# A nanobody against an Acetobacter LprI-like protein

A lone phenylalanine sits among the polar, charged and aliphatic side chains of a helical site on the lysozyme inhibitor LprI-like N-terminal domain-containing protein from Acetobacter. That site is the target of this nanobody. All structures and binding effects here are computed, and none is measured.

Target sequence: MDAAGGVDPAMIECGGQELERRNADLNRAYKALSTKVVRGEVLAHLRTSERSWMKFRDDECDLIGAAYGDGSLTKILFQQCLIDATKTRTKTLENYLQQPDFSQP

Starting nanobody: QVQLQESGGGLVQAGGSLRLSCAASGRTSSIKSMGWFRQAPGKEREFVAAVIFNYDLTYYADSVKGRFTISRDNAKNTVFLQMNSLKPEDTAVYYCAGSESTGSIFNVLGYNYWGKGTQVTVSS

Predicted starting complex, target first:
């Protein structure tokens, strides 16, 4: 049986569930780090860094849409781009969380 | 500058339905995603649903999957939240949010613009 008869909604749904889980991981890491950072100037830089990262991710993943156009494969690739970028960022924030200098007064 | 205006909130019995609307106005061409968040008294603002304008990819919190549907009207940068099978625990102020990015759509940090909110109250 093919996946959704030529349109692949099961793969989109699977990727959506994965993206949601990876974003929950990111939210958890960011919230933990934001709570641990006591100095306001460090927190301001963390917020700025996260916003810049989101823009970078958008630009990178938009490249998929521009290169491939419309279609179910492009949706899958775009969604996978978001998933992969989110996993990488989460690891970066988790590494920061393990560094005591981020919690210094 | 972008302004967001919610409408459609109100009081409804458990099991009922409501449809929320959020109209974006101003410099809306920069918006790449929109979403709905909700906040009950004493709780954090929580993700409900979002749409990434690329391919109209939609995402839902587990607590609302199968009951809520997000959709949009491309021509007007308006999003809707169809809320069916409402439960008392859905009672909250519902906020519309807009983002210039497709990133972290589940996180309040990912959104640049916020509406003032519309109250939804579900009576048992």
């Amino acid at each position: 049986m093919d996946a959704a008869g030529g349109v692949d909604p099961a793969m989109i749904e699977c990727g959506g569930q994965e993206l949601e889980r990876r974003n929950a991981d990111l939210n958890r890491a960011y919230k933990a780090l934001s709570t641990k950072v006591v100095r306001g100037e460090v927190l301001a830089h963390l917020r700025t860094s996260e916003r810049s990262w989101m823009k970078f991710r958008d630009d990178e993943c938009d490249l998929i849409g521009a290169a491939y156009g419309d279609g179910s494969l492009t949706k899958i690739l775009f969604q996978q781009c978001l998933i992969d970028a989110t996993k990488t960022r989460t690891k970066t924030l988790e590494n920061y969380l393990q560094q005591p200098d981020f919690s210094q007064p | 500058q972008v302004q967001l205006q919610e409408s459609g909130g109100g009081l409804v019995q458990a099991g009922g339905s409501l449809r929320l609307s959020c109209a974006a106005s101003g410099r809306t061409s920069s918006i790449k995603s929109m979403g709905w968040f909700r906040q009950a008294p004493g709780k954090e603002r929580e993700f409900v649903a979002a749409v990434i304008f690329n391919y109209d990819l939609t995402y839902y919190a587990d607590s609302v999957k199968g009951r809520f549907t997000i959709s949009r009207d491309n021509a007007k940068n308006t999003v809707f939240l169809q809320m069916n099978s409402l439960k008392p625990e859905d009672t909250a102020v519902y906020y519309c949010a807009g983002s210039e990015s497709t990133g972290s759509i589940f996180n309040v940090l990912g959104y640049n613009y916020w509406g003032k909110g519309t109250q939804v109250t579900v009576s048992s």

Residues are numbered sequentially along each chain, not by an antibody scheme. Each trial alters the current lead, initially the starting nanobody, and is compared with it.

## Tyr55 to Lys

Q: What happens when Tyr55 in CDR2 becomes Lys?

A: Predicted binding is about unchanged. The tyrosine rests against the target's Thr74, Lys75 and Phe78. Lysine keeps the Phe78 contact and forms a salt bridge with target Asp62, which may offset the lost packing. Tyr55 stays.

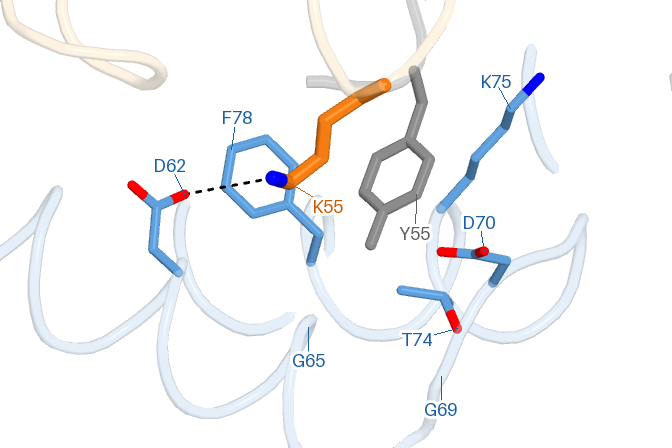
Tyr55 to Lys, with the old side chain gray, the new one orange and target residues, including Asp62 and Phe78, blue. These views use one predicted model apiece and draw its polar contacts as dashes; some don't hold up in repeat predictions, and the text doesn't count them.

## Ile52 to Val, Tyr59 to Ile, Ser104 to Trp, Leu109 to Lys

Q: How do these substitutions across CDR2 and CDR3 fare together?

A: The variant is expected to be a weaker binder and is set aside. In the current lead, Ile52 grazes the target's Phe78 and Leu82, Tyr59 contacts Gly16, Leu19 and Gln79, and Ser104 and Leu109 both touch Met54. The variant cannot be placed reliably, and no single substitution can be blamed.

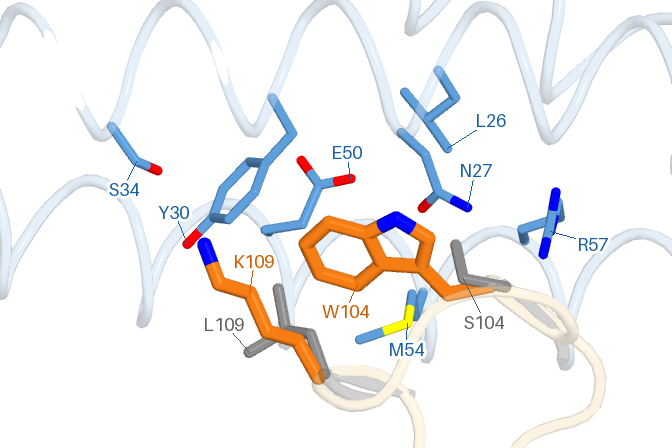
Ser104 to Trp and Leu109 to Lys, laid onto the earlier pose near target Tyr30, Glu50 and Met54.

## Leu57 to Thr

Q: What does threonine do in place of this CDR2 leucine?

A: It is predicted to impair binding severely. Leu57 lies against the target's Phe78, while the variant has no dependable pose. A shorter, more polar side chain probably covers that aromatic ring poorly. Leu57 stays.

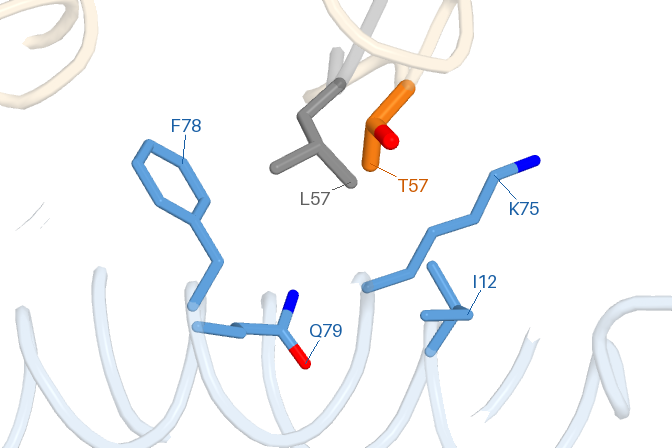
Leu57 to Thr near target Lys75, Phe78 and Gln79.

## Gly110 to Asp

Q: What comes of putting an aspartate at this CDR3 position?

A: The variant is expected to be a stronger binder and becomes the current lead. Glycine has no consistent target contact, and aspartate only brushes the target's Met54, so the contacts do not explain the gain.

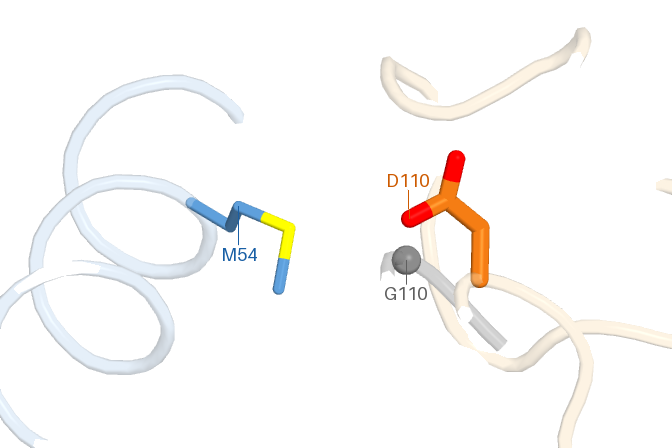
Gly110 to Asp beside target Met54.

## Phe106 to Ile

Q: How does isoleucine compare with this CDR3 phenylalanine?

A: A much weaker binder is expected, so Phe106 stays. Its ring lies across the target's Leu19, Glu20 and Asn23, and with isoleucine the pose becomes uncertain. Both are hydrophobic, which suggests that the ring's breadth and flat shape matter.

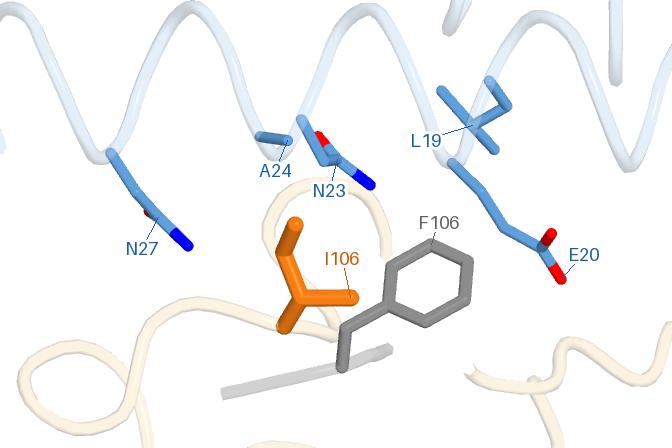
Phe106 to Ile near target Leu19, Glu20 and Asn23.

## Thr102 to Ser

Q: What is the effect of removing a methyl group here in CDR3?

A: Predicted binding stays about level. In the current lead, Thr102 hydrogen-bonds to target Asp62. Serine instead bonds through its backbone to target Asp58, while the binder's Asn54 picks up Asp62. This looks like an even exchange, and Thr102 stays.

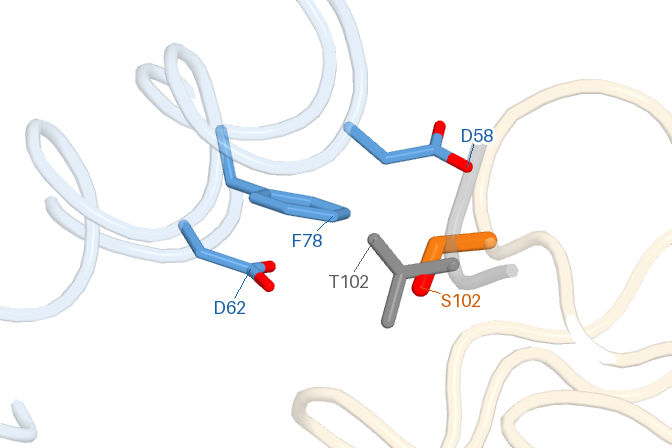
Thr102 to Ser near target Asp58 and Asp62.

## Ile52 to Tyr

Q: What happens when this CDR2 isoleucine becomes aromatic?

A: The substitution is predicted to impair binding greatly. Ile52 only just reaches the target's Phe78, and the tyrosine variant has no trustworthy placement. A light contact need not mean spare room, and the ring may crowd its neighbours. Ile52 stays.

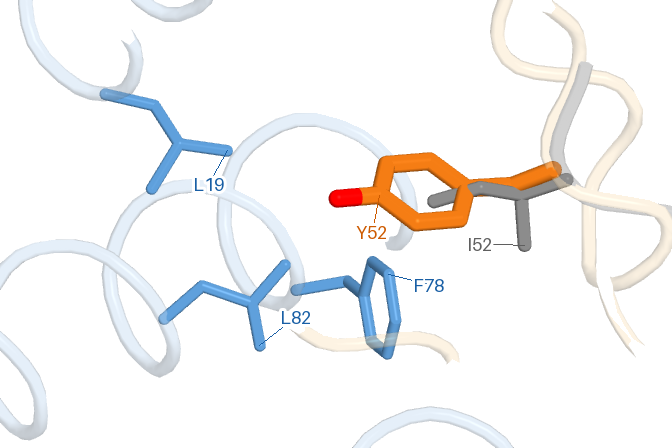
Ile52 to Tyr near target Leu19, Phe78 and Leu82.

## Tyr59 to Thr

Q: How does a smaller hydroxyl-bearing residue fare at this CDR2 position?

A: The variant is expected to be a far weaker binder, and its pose is unresolved. Tyr59 covers the target's Gly16 and Leu19 and hydrogen-bonds to Gln79. Threonine probably lacks the reach to do both jobs, and the tyrosine is kept.

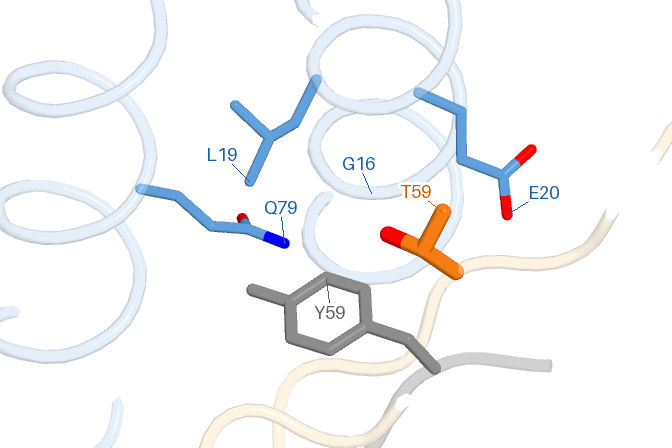
Tyr59 to Thr near target Gly16, Leu19 and Gln79.

## Asp110 to Val

Q: What if position 110 carries a hydrophobic side chain?

A: Valine is predicted to impair binding, so Asp110 stays. Aspartate's faint contact with target Met54 disappears, although the binder gains contacts elsewhere, with target Arg57, Asp58 and Phe78. These changes offer no clear reason for the loss.

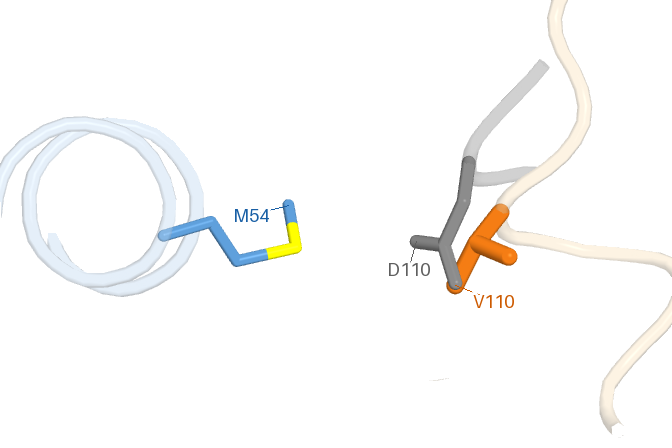
Asp110 to Val beside target Met54.

## Tyr55 to Arg, Tyr59 to Phe, Gly103 to Ser, Phe106 to His

Q: What do these changes to three aromatics and a glycine do?

A: Together they are predicted to impair binding sharply, and none is kept. In the current lead, Tyr55 contacts the target's Asp62, Gly65, Thr74 and Phe78, Tyr59 bonds to Gln79, the Gly103 backbone bonds to Asp58, and Phe106 covers Leu19. The variant has no reliable pose. Losing the Tyr59 hydroxyl or making position 106 more polar could contribute, but neither is isolated.

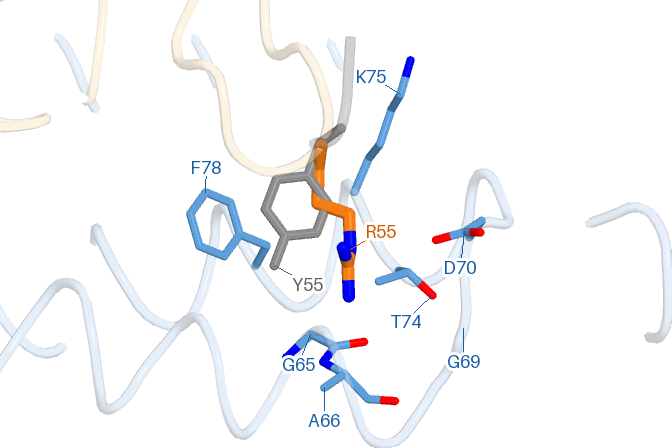
Tyr55 to Arg near target Gly65, Thr74 and Phe78.

## Lys32 to Asn

Q: What follows from removing this positive charge in CDR1?

A: It is predicted to improve binding, and Asn32 joins the current lead. Lys32 forms a salt bridge with target Asp62 in the starting design, but by now has no steady target contact, and neither does asparagine. The binder's Thr102 gains a backbone hydrogen bond to target Asp58, so the benefit may be indirect.

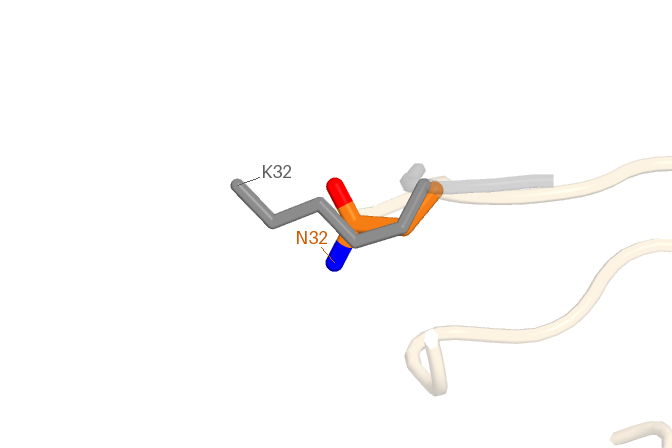
Lys32 to Asn, with no target residue close enough to be drawn.

## Ser101 to Gly, Thr102 to Arg, Asn107 to Gln, Asp110 to Gly

Q: How does CDR3 respond to these substitutions in combination?

A: The variant is expected to be a much stronger binder and becomes the current lead, with all four carried forward.

Arg102 replaces threonine's hydrogen bonds to the target's Asp58 and Asp62 with a salt bridge to Asp62. Gln107 keeps asparagine's bonds to target Asn23 and Asn27, and its longer side chain also bonds to Arg57 and touches Met54. Gly101 gives up serine's bond to target Asp58, while the restored Gly110 skims Met54 as aspartate did. In CDR2, Tyr55 shifts from target Asp62 toward Lys75, and Leu57 leaves Phe78.

Charge pairing and added reach are plausible explanations, but the credit belongs to the set.

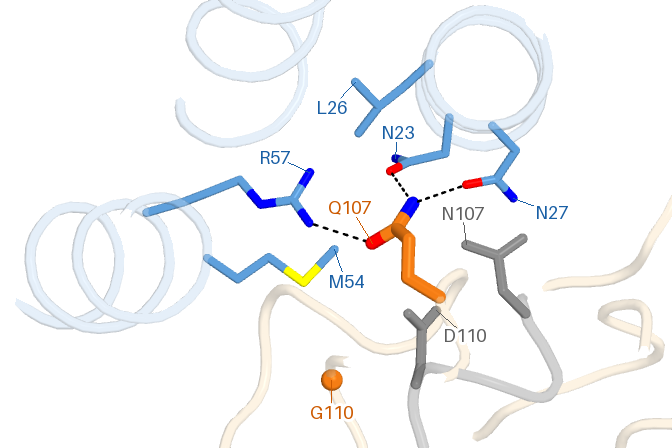
Asn107 to Gln and Asp110 to Gly near target Asn23, Asn27, Met54 and Arg57.

## Tyr55 to Ser, Leu57 to Pro, Gln107 to Glu, Leu109 to Met

Q: What happens when CDR2 and CDR3 change in these ways at once?

A: A far weaker binder is expected, and the set is dropped. The nanobody adopts a different pose. Ser55 and Pro57 make no steady contact, whereas their predecessors meet the target around Lys75. Glu107 trades glutamine's hydrogen bonds for a salt bridge with target Arg51, and Met109 touches the target's Arg51, Met54 and Lys55. The new charge pair apparently cannot make up for what is lost.

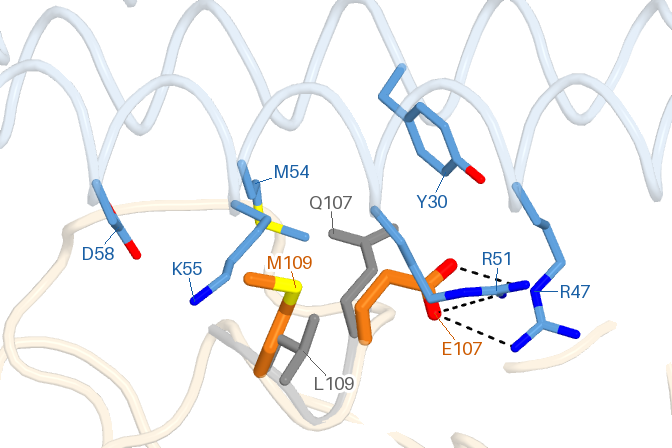
Gln107 to Glu and Leu109 to Met near target Arg51, Met54 and Lys55, with the old binder laid onto the new pose.

## Ser104 to Trp

Q: What does tryptophan at this CDR3 position do on its own?

A: It is predicted to impair binding heavily. Ser104 hydrogen-bonds to the target's Arg57, Asp58 and the backbone of Met54. Tryptophan abandons these bonds and leans on target Leu26, Asn27 and Tyr30. The added hydrophobic contact seems a poor trade for a compact polar network, and Ser104 stays.

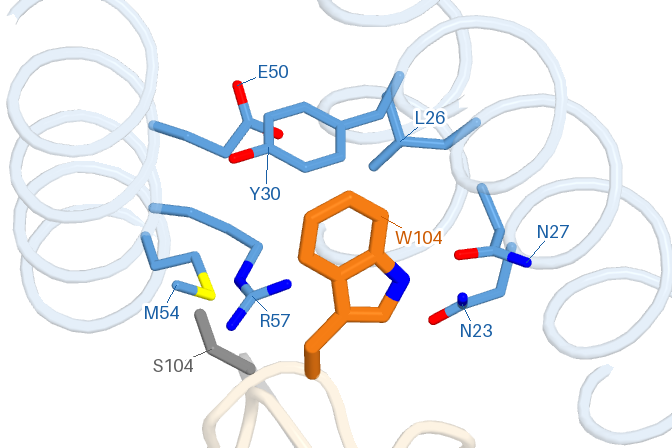
Ser104 to Trp among target Leu26, Asn27, Tyr30, Met54 and Arg57.

## Leu109 to Ile

Q: How does an isomer of this CDR3 leucine fare?

A: The variant is expected to be a much weaker binder, so Leu109 stays. Leucine nestles against the target's Glu50, Arg51 and Met54, while isoleucine keeps Met54 and turns to Tyr30. The binder's Tyr59 and Tyr60 also lose contact with target Glu20. Branching closer to the backbone may change how the whole nanobody sits.

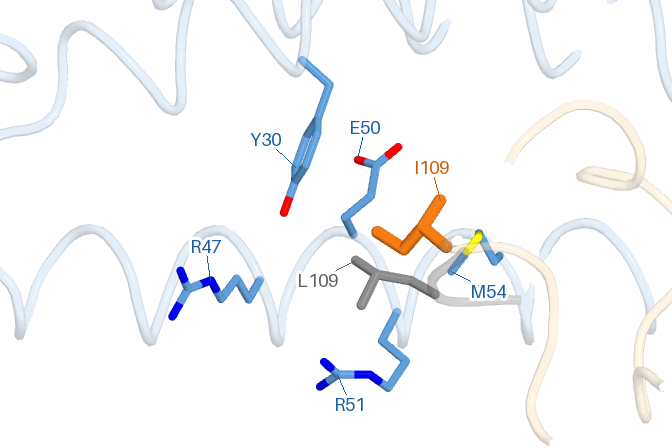
Leu109 to Ile near target Tyr30, Glu50, Arg51 and Met54.

## Leu57 to Ala, Tyr59 to Trp, Phe106 to Met, Gln107 to Asn

Q: What comes of resizing these CDR2 and CDR3 side chains?

A: The combination is predicted to impair binding greatly and is not kept. In the current lead, Leu57 touches the target's Lys75 and Gln79, Tyr59 and Phe106 share Leu19 and Glu20, and Gln107 reaches Arg57. No dependable pose emerges for the variant, and the individual effects cannot be separated.

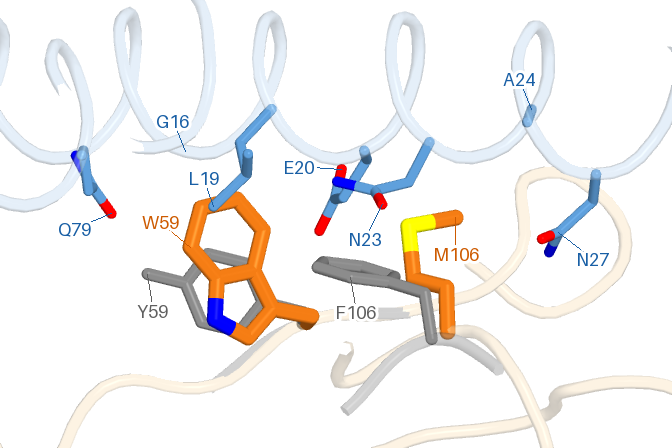
Tyr59 to Trp and Phe106 to Met, laid onto the earlier pose near target Leu19, Glu20 and Gln79.

## What this target wants

The best design carries Lys32 to Asn, Ser101 to Gly, Thr102 to Arg and Asn107 to Gln. It is expected to be a much stronger binder than the start, and its interface is modelled with confidence.

Final nanobody: QVQLQESGGGLVQAGGSLRLSCAASGRTSSINSMGWFRQAPGKEREFVAAVIFNYDLTYYADSVKGRFTISRDNAKNTVFLQMNSLKPEDTAVYYCAGSEGRGSIFQVLGYNYWGKGTQVTVSS

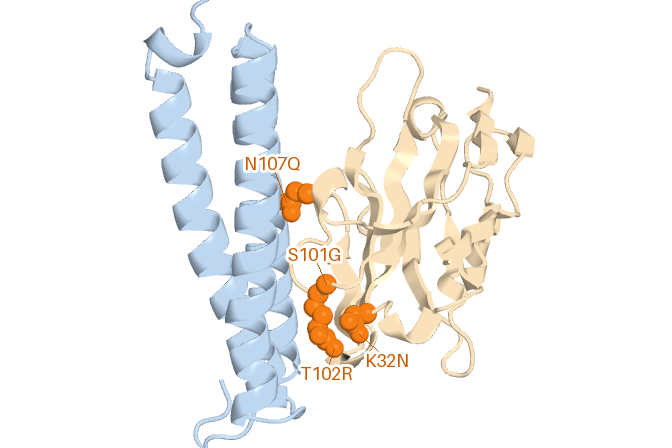
The whole final complex, with the target pale blue, the binder pale orange and side chains that differ from the start as orange spheres.

The predictions favor aromatic rings at binder positions 59 and 106, over the target's Leu19 and Glu20, with Tyr59 also bonding to Gln79. Along the target's Lys75 to Gln79 stretch, they favor Leu57 and the modestly sized Ile52. Position 55 seems more tolerant, accepting Lys about as well as Tyr in the starting design.

In CDR3, they favor a small, polar Ser104 bonding to the target's Met54, Arg57 and Asp58, with Leu109 resting against Met54. Arg102 pairs with target Asp62 and Gln107 spans Asn23, Asn27 and Arg57, though their benefit is seen only together with Gly101 and Gly110. Away from the contacts, Asn is favored over Lys at position 32.

The predictions argue against bulky rings at 52 or 104, and against replacing Leu57, Tyr59, Phe106 or Leu109 with the beta-branched residues tried there. At these positions, shape appears to count as much as chemical class.